# Replacements at the interface between a nanobody and a CHC2-type zinc finger protein

## The target surface

The nanobody covered a compact face of the target rich in aromatic and basic side chains, with an acidic helical patch at its edge. The target was the zinc finger CHC2-type domain-containing protein from Bacillota; such zinc fingers are best known from bacterial DNA primases. Every structure and binding effect reported here was predicted by computation, not measured.

Target sequence: MTDVFREVRERVSAQDAARHYGLTFDRRGWALCPFHADKHPSMSFHKGRFRCWVCDVGGDSIDLTARLLGLDAMGAVERLNADFALALPLHRKPTQAEAQQARRRLEVAGAHNAFEEWRSEFINRLNAAFREGHLLLLEDDLDMGRLTDGQAVAIRMHETFEHWSDALMFGTPEEQAQIFRERRAITKWIDKVLNP

Starting binder sequence: QVQLVETGGGLVQAGGSLRLSCAASGNFDSDDPMGWFRQAPGKQRELVAAILSNGSAFYADSVKGRFTISRDNTKGSVYLQMNSLKPEDTAVYYCAADDYNDRSGGATYWGRGTQVTVSS

A model of the two together, with the target as the first chain:
């Protein structure tokens, strides 16, 4: 069975799509980002993918085309197939087995995306709580005998916040999953520091 | 996996200079884009500068002319020279790298960050 998404990604780079759909490039190969009011070319291209460093959108040629033309992913595949004359078999009915496999792939991909979004945001929150404790320890007027509850937690949990952040950033999938399972309890500690 | 470690942060007087360094280790492709972001307490993380392996770079307007990003592709390292520092530059500075080696479409890796504090 032909994976038409993979075929399109491999045969059409994000740069190819960007040039075809009329983005403005400078001589270095950077483009003005069409997704925010860009004054200077902030969109780079590398290994068939794009990234805007200002608004932090990025992806492959399918993602770029979908965003530019207001299409869903399959619509972008159809458009690229036509525009680049790829002659891919997009309109046959899938078998029951193919349909079941596609549903499983979407479910797995959705779960992975949700976890990665959570992981990235939670790392940011842990690092913020870690930084608050560090900043408190640098204050000239810090009085160790008169700490607020938030200051006491920030200092007490300093190494623990670092550990949790390290586990999410560099840990095994099982270590990361354990932090995820405890996320509500960890949030209470973070909030004592950041939202006293 | 890829680990990013920032160094060079600290406390400095307004008008002073600092040089940040970031080393990538693990399965990082030294050809992938790298950059520096910063986040002040209570504010959204913002781009400072990004650089491609060919040396072309993008800078935020707020740092243009004062900051210089550079990289050493053989070491997988990226640097940020910060001159004429202002109190407004006070933030945690994060190294970032895009990993384009993964068949599932790549990922951005972030360092833990290094604190830069500019006193007036």
């Amino acid at each position: 069975m032909t994976d038409v998404f993979r075929e399109v990604r491999e045969r059409v780079s994000a740069q190819d799509a960007a040039r075809h759909y009329g983005l403005t490039f400078d001589r270095r190969g950077w483009a003005l980002c069409p997704f925010h009011a860009d004054k200077h070319p902030s969109m780079s291209f590398h290994k068939g993918r794009f990234r805007c460093w200002v608004c932090d959108v990025g992806g492959d040629s399918i993602d770029l085309t979908a965003r530019l033309l207001g299409l869903d992913a399959m619509g972008a595949v159809e458009r690229l197939n036509a525009d680049f004359a790829l002659a891919l078999p997009l309109h046959r009915k899938p078998t029951q087995a193919e349909a079941q496999q596609a549903r499983r792939r979407l479910e797995v991909a959705g779960a992975h995306n949700a976890f990665e979004e959570w992981r990235s945001e939670f790392i940011n929150r842990l690092n913020a709580a870690f930084r608050e404790g560090h900043l408190l320890l640098l204050e000239d007027d810090l009085d160790m005998g008169r700490l607020t509850d938030g200051q006491a937690v920030a200092i007490r949990m300093h190494e623990t916040f670092e550990h949790w952040s390290d586990a999410l950033m560099f840990g095994t999938p099982e270590e990361q999953a354990q932090i995820f399972r405890e996320r509500r309890a960890i949030t209470k500690w973070i909030d004592k520091v950041l939202n006293p | 996996q890829v680990q990013l470690v920032e160094t060079g942060g600290g406390l400095v007087q307004a008008g002073g200079s600092l040089r940040l360094s970031c080393a990538a280790s693990g399965n990082f492709d030294s050809d992938d884009p790298m950059g520096w972001f910063r986040q002040a307490p209570g504010k959204q993380r913002e781009l400072v500068a990004a650089i491609l392996s060919n040396g072309s770079a993008f800078y935020a307007d707020s740092v243009k002319g004062r900051f210089t990003i550079s990289r050493d592709n053989t070491k997988g390292s990226v640097y940020l020279q910060m001159n004429s520092l202002k109190p407004e530059d006070t933030a945690v500075y994060y190294c970032a790298a895009d990993d384009y080696n993964d068949r599932s479409g790549g990922a951005t890796y972030w360092g833990r960050g290094t604190q830069v504090t500019v006193s007036s």

Both chains are numbered sequentially, so binder positions do not follow an antibody numbering scheme. At the start, the target's Trp30, His46, Arg51 and Trp53 lay near the middle of the contact, with Lys47 beside them. Binder CDR1 supplied acids near His46 and Lys47, CDR2 lay over Trp30, and CDR3 reached Arg51. In the framework, Phe37 and Leu47 packed against Trp53, while Arg112 formed salt bridges with the target's Glu162 and Asp166.

## CDR3 at Arg51 and CDR1 at His46

Trial 1 tested Asp98→Tyr. In the reference, here the starting design, binder Asp98 packed on the target's Arg51 and formed a salt bridge with it. The short version for Asp98→Tyr: likely much worse binding. The reference stayed. The model gave no trustworthy placement for the new side chain; loss of the negative charge facing Arg51 probably mattered.

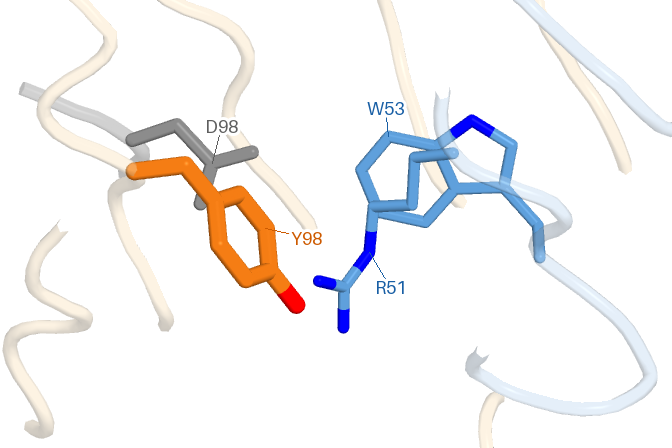
Asp98→Tyr, with the old side chain in gray, the new one in orange and the target's Arg51 and Trp53 in blue. Each close-up shows one of several predicted models, with close polar atoms joined by dashes; some don't hold up in repeat predictions, and the text doesn't count them.

Trial 2 tested Asp98→Asn at the same Arg51 contact. Predicted affinity annotation (Asp98→Asn): a steep decline from the reference, which was kept. The new contacts could not be read with confidence. Asparagine is close to aspartate in size but neutral, which again suggests that charge was important.

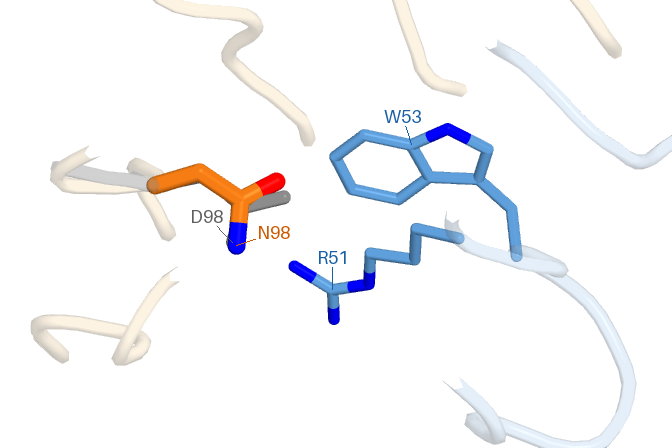
Asp98→Asn laid onto the earlier design's pose, near the target's Arg51 and Trp53.

Trial 3 tested Asp31→Met. Binder Asp31 packed on the target's His46 and made a hydrogen bond to it through its backbone. Following Asp31→Met, the complex with the target was predicted to be much less stable, and the reference stood. No reliable pose showed what methionine touched. A plausible reason is that a nonpolar side chain replaced an acid beside a basic stretch of the target.

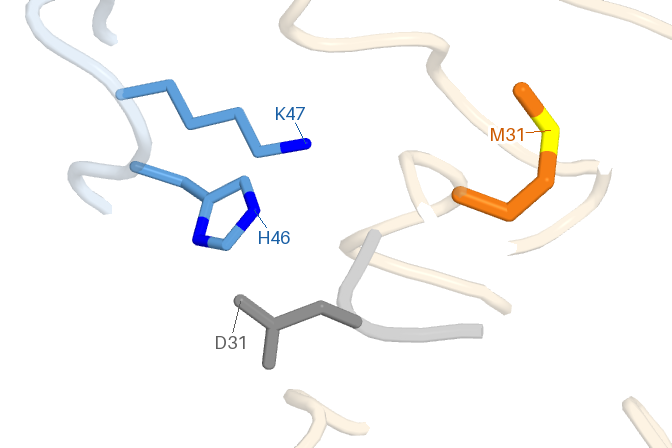
Asp31→Met laid onto the earlier design's pose, near the target's His46 and Lys47.

## CDR2 over Trp30, and the acids of CDR1

Trial 4 combined Asp32→Ser, Ser56→Tyr and Phe58→Arg. Asp32 had a hydrogen bond to the target's His46 and a salt bridge with Lys47. Ser56 packed on Arg28 and Trp30 and hydrogen-bonded to Trp30, while Phe58 packed across Trp30, His40, Pro41, Ser42 and Val54. The set was predicted to lower affinity greatly, so none of it was carried forward. The new contacts remained unresolved, and the three effects could not be separated. One possible factor was the positive charge brought near Arg28.

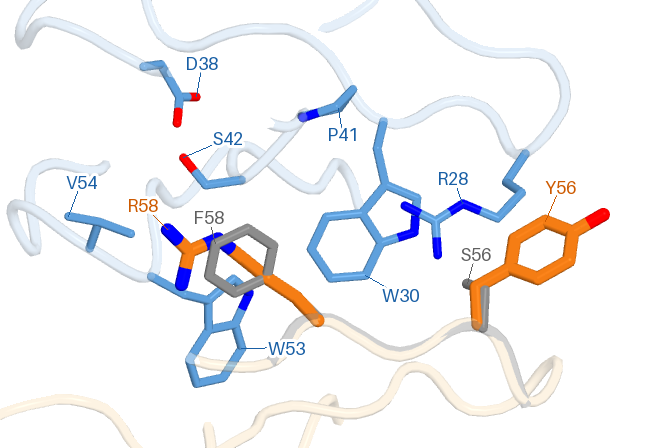
Ser56→Tyr and Phe58→Arg laid onto the earlier design's pose, with target residues including Arg28, Trp30, Pro41 and Val54.

Trial 5 tested Ser56→Phe alone, at the same contacts with the target's Arg28 and Trp30. Substitution set Ser56→Phe; predicted standing against the reference: underperformed it by a wide margin. The reference was unchanged. The model did not settle phenylalanine dependably. Its bulk, and the loss of the serine hydroxyl, may both have counted against it.

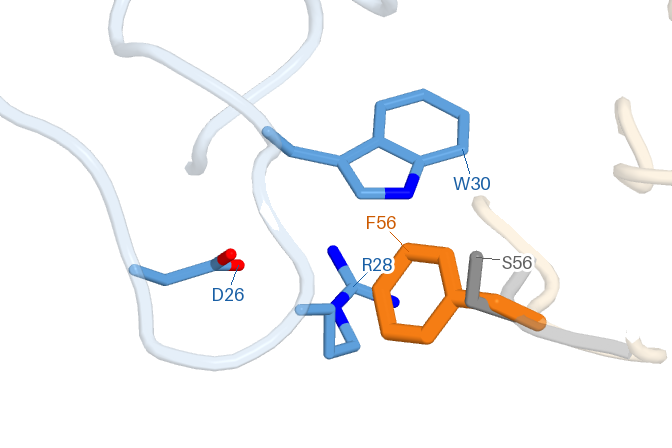
Ser56→Phe laid onto the earlier design's pose, near the target's Asp26, Arg28 and Trp30.

Trial 6 tested Asp32→Asn, at the residue bonded to the target's His46 and Lys47. The short version for Asp32→Asn: likely worse binding, though not drastically. The reference remained in place. Asparagine's contacts were uncertain, but it could not keep a salt bridge with Lys47, a likely part of the cost.

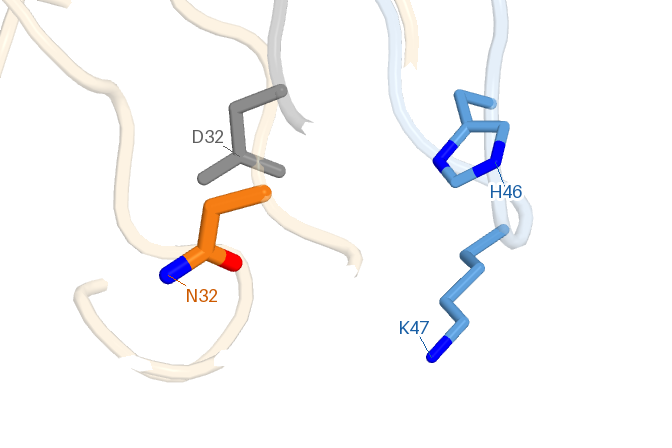
Asp32→Asn, near the target's His46 and Lys47.

## Along the CDR3 loop

Trial 7 combined Ser56→Leu, Tyr100→Val and Gly105→Tyr. Ser56 held its contacts with the target's Arg28 and Trp30, Tyr100 packed on His46, Lys47 and Arg49, and Gly105 only grazed Arg49. Predicted affinity annotation (the three together): a steep decline from the reference, which was retained. No dependable new contacts emerged. Valine is smaller than tyrosine and lacks its aromatic ring, but the fault could not be assigned to any one replacement.

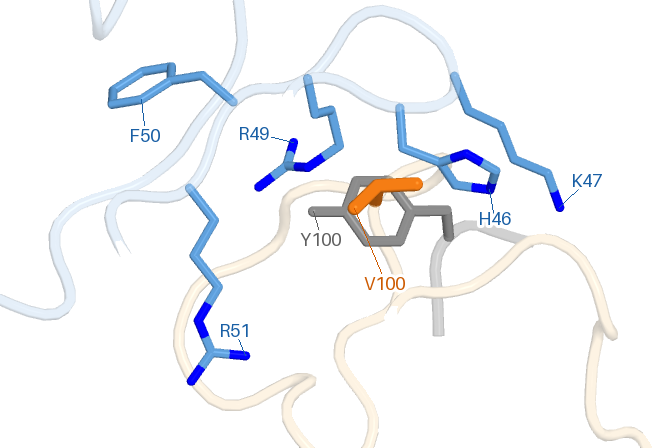
Tyr100→Val laid onto the earlier design's pose, with the target's His46, Lys47, Arg49, Phe50 and Arg51.

Trial 8 tested Asp98→Ala, again at the salt bridge with the target's Arg51. Following Asp98→Ala, the complex was predicted to be much less stable, and the reference did not change. Alanine's placement was unclear. Like tyrosine and asparagine before it, alanine offered no negative charge to Arg51.

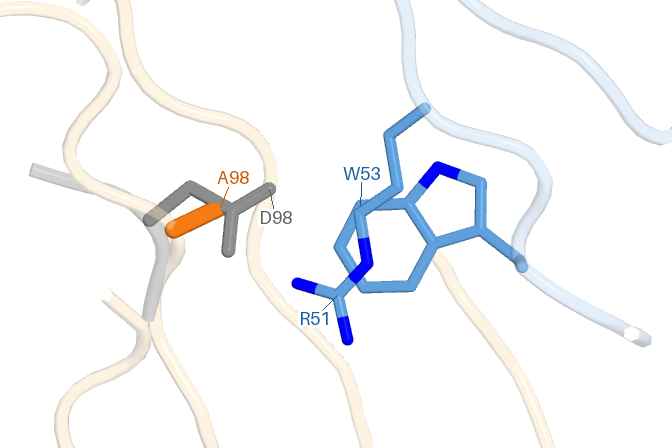
Asp98→Ala laid onto the earlier design's pose, near the target's Arg51 and Trp53.

Trial 9 tested Gly106→Arg. Gly106 made only slight contact with the target's Arg49. Here is what Gly106→Arg was predicted to do: raise affinity. It was carried forward into a new reference. Arg106 formed a salt bridge with the target's Asp56 and packed on Arg51, although the two arginines' like charges lay close together and Asp98 lost its packing on Arg51. The new salt bridge probably outweighed these drawbacks.

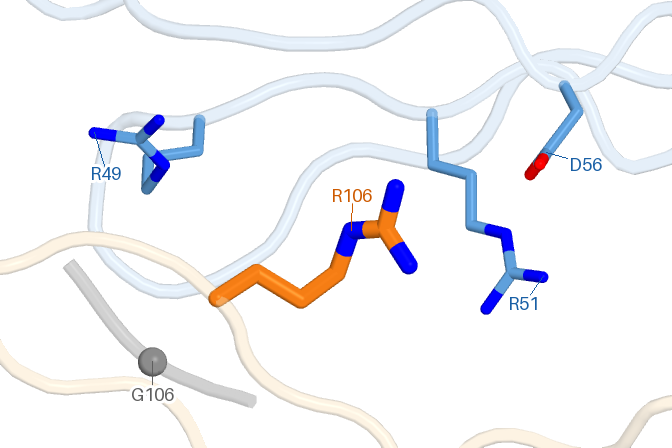
Gly106→Arg, with the old binder laid onto the new pose, near the target's Arg49, Arg51 and Asp56.

## Pro33 and Tyr100 around His46

Trial 10 tested Pro33→Met. Binder Pro33 packed on the target's His46 and Trp53. Substitution set Pro33→Met; predicted standing against the reference: underperformed it by a wide margin. The reference held. No firm pose was available for methionine, whose longer, more flexible side chain may have suited the site poorly.

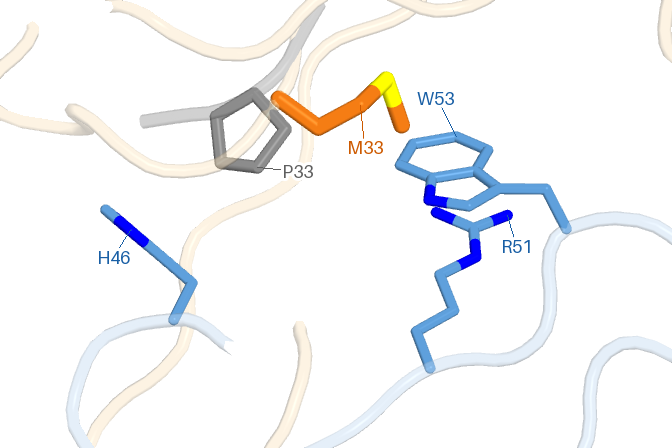
Pro33→Met laid onto the earlier design's pose, near the target's His46, Arg51 and Trp53.

Trial 11 tested Tyr100→Pro, where tyrosine packed on the target's His46, Lys47 and Arg49. The short version for Tyr100→Pro: likely worse binding, by a plain but not extreme margin. The reference was kept. Pro100 made a backbone hydrogen bond to Arg49, but the pose shifted. Asp32 lost its hydrogen bond to His46, and Ser56 its packing on Trp30. The missing aromatic packing was a likely cost in this pose.

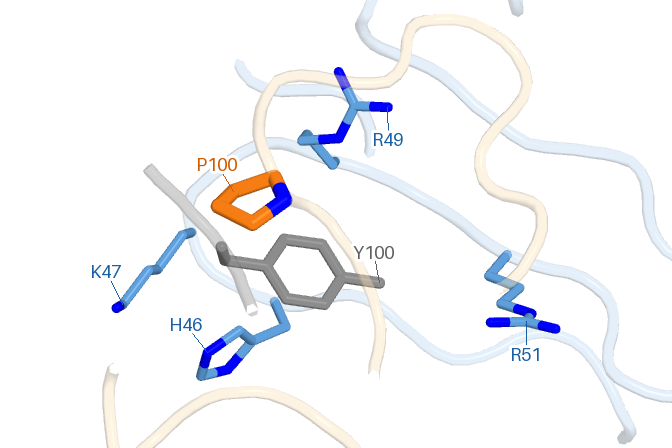
Tyr100→Pro, near the target's His46, Lys47, Arg49 and Arg51.

Trial 12 combined Pro33→Leu, Leu52→Asp and Tyr109→Asp. Pro33 packed on the target's His46 and Trp53, Leu52 on Trp30 and Ser44, and Tyr109 had no steady contact. Predicted affinity annotation (the three together): a steep decline from the reference, which stayed as it was. The resulting contacts were not credible enough to describe. A charged side chain in place of Leu52 may have been unfavorable beside Trp30, but the set did not isolate that effect.

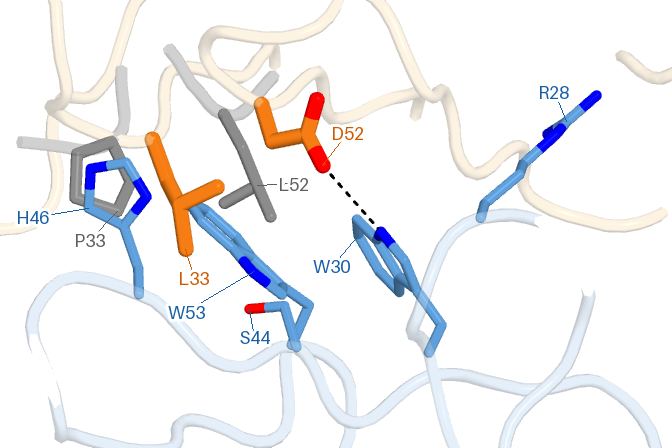
Pro33→Leu and Leu52→Asp, near the target's Arg28, Trp30, Ser44, His46 and Trp53.

Trial 13 tested Pro33→Leu alone, at the same His46 and Trp53 contact. Following Pro33→Leu, the complex was predicted to be much less stable; the reference stood. This replacement was therefore enough by itself for a large predicted loss. Leucine's pose was unreliable, but its greater bulk, like methionine's, may have fitted badly.

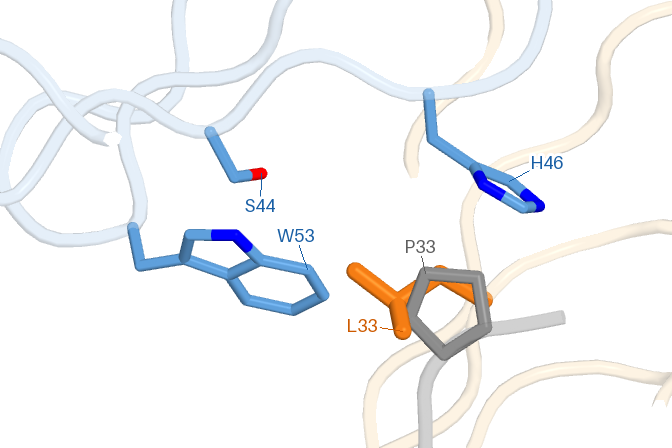
Pro33→Leu, near the target's Ser44, His46 and Trp53.

## CDR3 at Trp53, and the surrounding loops

Trial 14 tested Ala107→Ile, at a position with no steady target contact. Here is what Ala107→Ile was predicted to do: raise affinity. It joined Arg106 in the new reference. Ile107 packed on the target's Arg51, Trp53 and Asp56, with a backbone hydrogen bond to Asp56. The pose shifted: Asp31 gained a salt bridge with Lys47 and Asp61 a hydrogen bond to His40, while Asp32 lost its bonds to His46 and Lys47 and Tyr100 its packing on His46. The larger nonpolar side chain probably helped at Trp53.

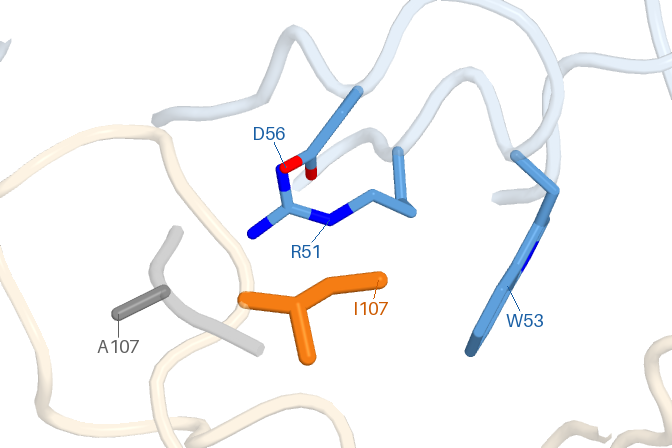
Ala107→Ile, near the target's Arg51, Trp53 and Asp56.

Trial 15 combined Asp29→Gly, Phe58→His and Tyr100→Pro. Asp29 had a salt bridge with the target's Lys47. Phe58 packed on Trp30, His40, Pro41, Ser42 and Val54, and Tyr100 packed on Lys47 and Arg49, with a backbone hydrogen bond to Arg49. Substitution set of all three; predicted standing against the reference: outperformed it. All three were carried forward. Gly29 had no steady contact, and Pro100 kept only the backbone bond. His58 still packed on Trp30, His40 and Ser42 and gained a hydrogen bond to Pro41's backbone. That polar contact may have helped, but the gain belonged to the set.

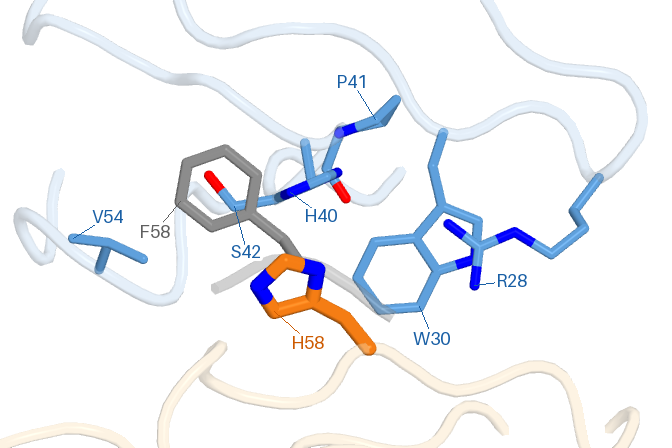
Phe58→His, near the target's Arg28, Trp30, His40, Pro41, Ser42 and Val54.

Trial 16 combined Pro33→Phe, Leu52→Phe and Asp98→Gln. Pro33 packed on the target's His46 and Trp53, Leu52 on Trp30 and Ser44, and Asp98 on Arg51 and Trp53, with its salt bridge to Arg51. The short version for this set: likely much worse binding. The reference was unaltered. The new contacts were too uncertain to interpret. Neutral glutamine could not replace the salt bridge, though the set left each contribution open.

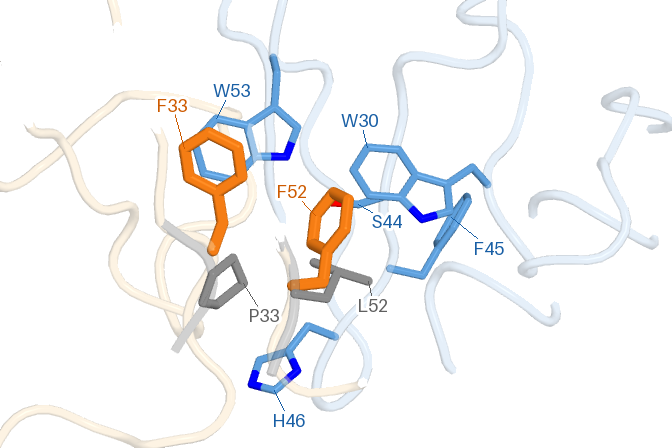
Pro33→Phe and Leu52→Phe laid onto the earlier design's pose, near the target's Trp30, Ser44, Phe45, His46 and Trp53.

Trial 17 combined Ala50→Gly, Ser56→Asn and Arg106→Pro. Ala50 packed on the target's Trp53; Ser56 packed on Arg28 and hydrogen-bonded to Trp30; Arg106 by then only skimmed Arg51 and Asp56. Predicted affinity annotation (the three together): a steep decline from the reference, which was left intact. No sound pose accounted for the result. Glycine offered less nonpolar surface to Trp53, but blame could not be divided.

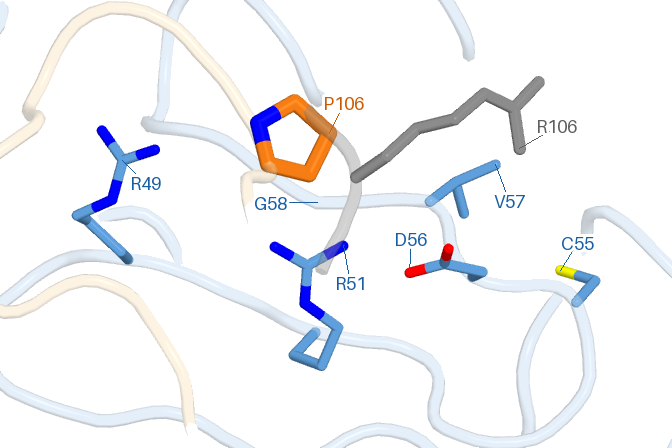
Arg106→Pro laid onto the earlier design's pose, with target residues including Arg49, Arg51, Asp56 and Gly58.

## The design after the last trial

The best design was the one formed in trial 15, carrying Asp29→Gly, Phe58→His, Tyr100→Pro, Gly106→Arg and Ala107→Ile. It was predicted to bind far better than the starting design, and its modelled interface was confident.

Final binder sequence: QVQLVETGGGLVQAGGSLRLSCAASGNFGSDDPMGWFRQAPGKQRELVAAILSNGSAHYADSVKGRFTISRDNTKGSVYLQMNSLKPEDTAVYYCAADDPNDRSGRITYWGRGTQVTVSS

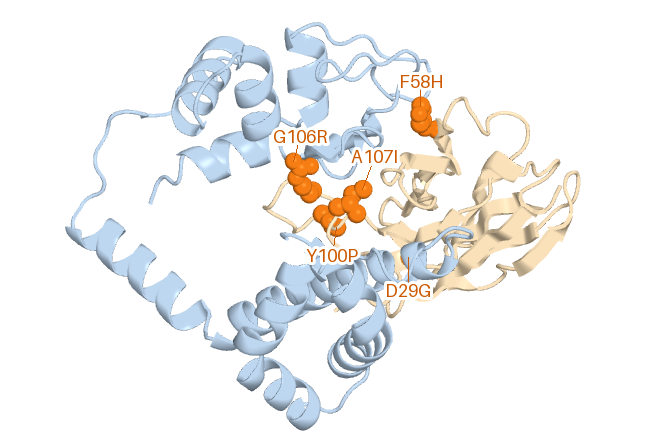
The whole final complex, with the target in pale blue, the binder in pale orange and the side chains that differ from the start as orange spheres.

## What this target wants from a binder

The predictions favored an acid at binder position 98, facing the target's Arg51. Three neutral replacements failed there singly, and a fourth failed within a set. They also favored compact proline at position 33, against His46 and Trp53; methionine and leucine each carried a large predicted cost, and phenylalanine fared no better in company.

Near Lys47, an acid was favored at position 31, which held the salt bridge in the final model. Asp32 mattered in the starting pose but later lost its direct contacts, and Asp29 was dispensable at least within the set that removed it. Small, polar serine suited position 56, beside Arg28 and Trp30. Phenylalanine was poor there alone; tyrosine, leucine and asparagine were tested only in losing sets.

A nonpolar isoleucine at position 107 was favored against Trp53. Arginine at 106 helped when introduced, but its contacts later thinned, so its lasting value is less certain. Histidine at 58 and proline at 100 belonged to a winning set, yet proline had lost alone in an earlier pose; its value appeared to depend on context. Leucine at 52 and alanine at 50 kept nonpolar contacts with the target's tryptophans, although their replacements were never isolated.

The main things to avoid were neutralizing Asp98, enlarging Pro33 and placing a bulky aromatic at Ser56.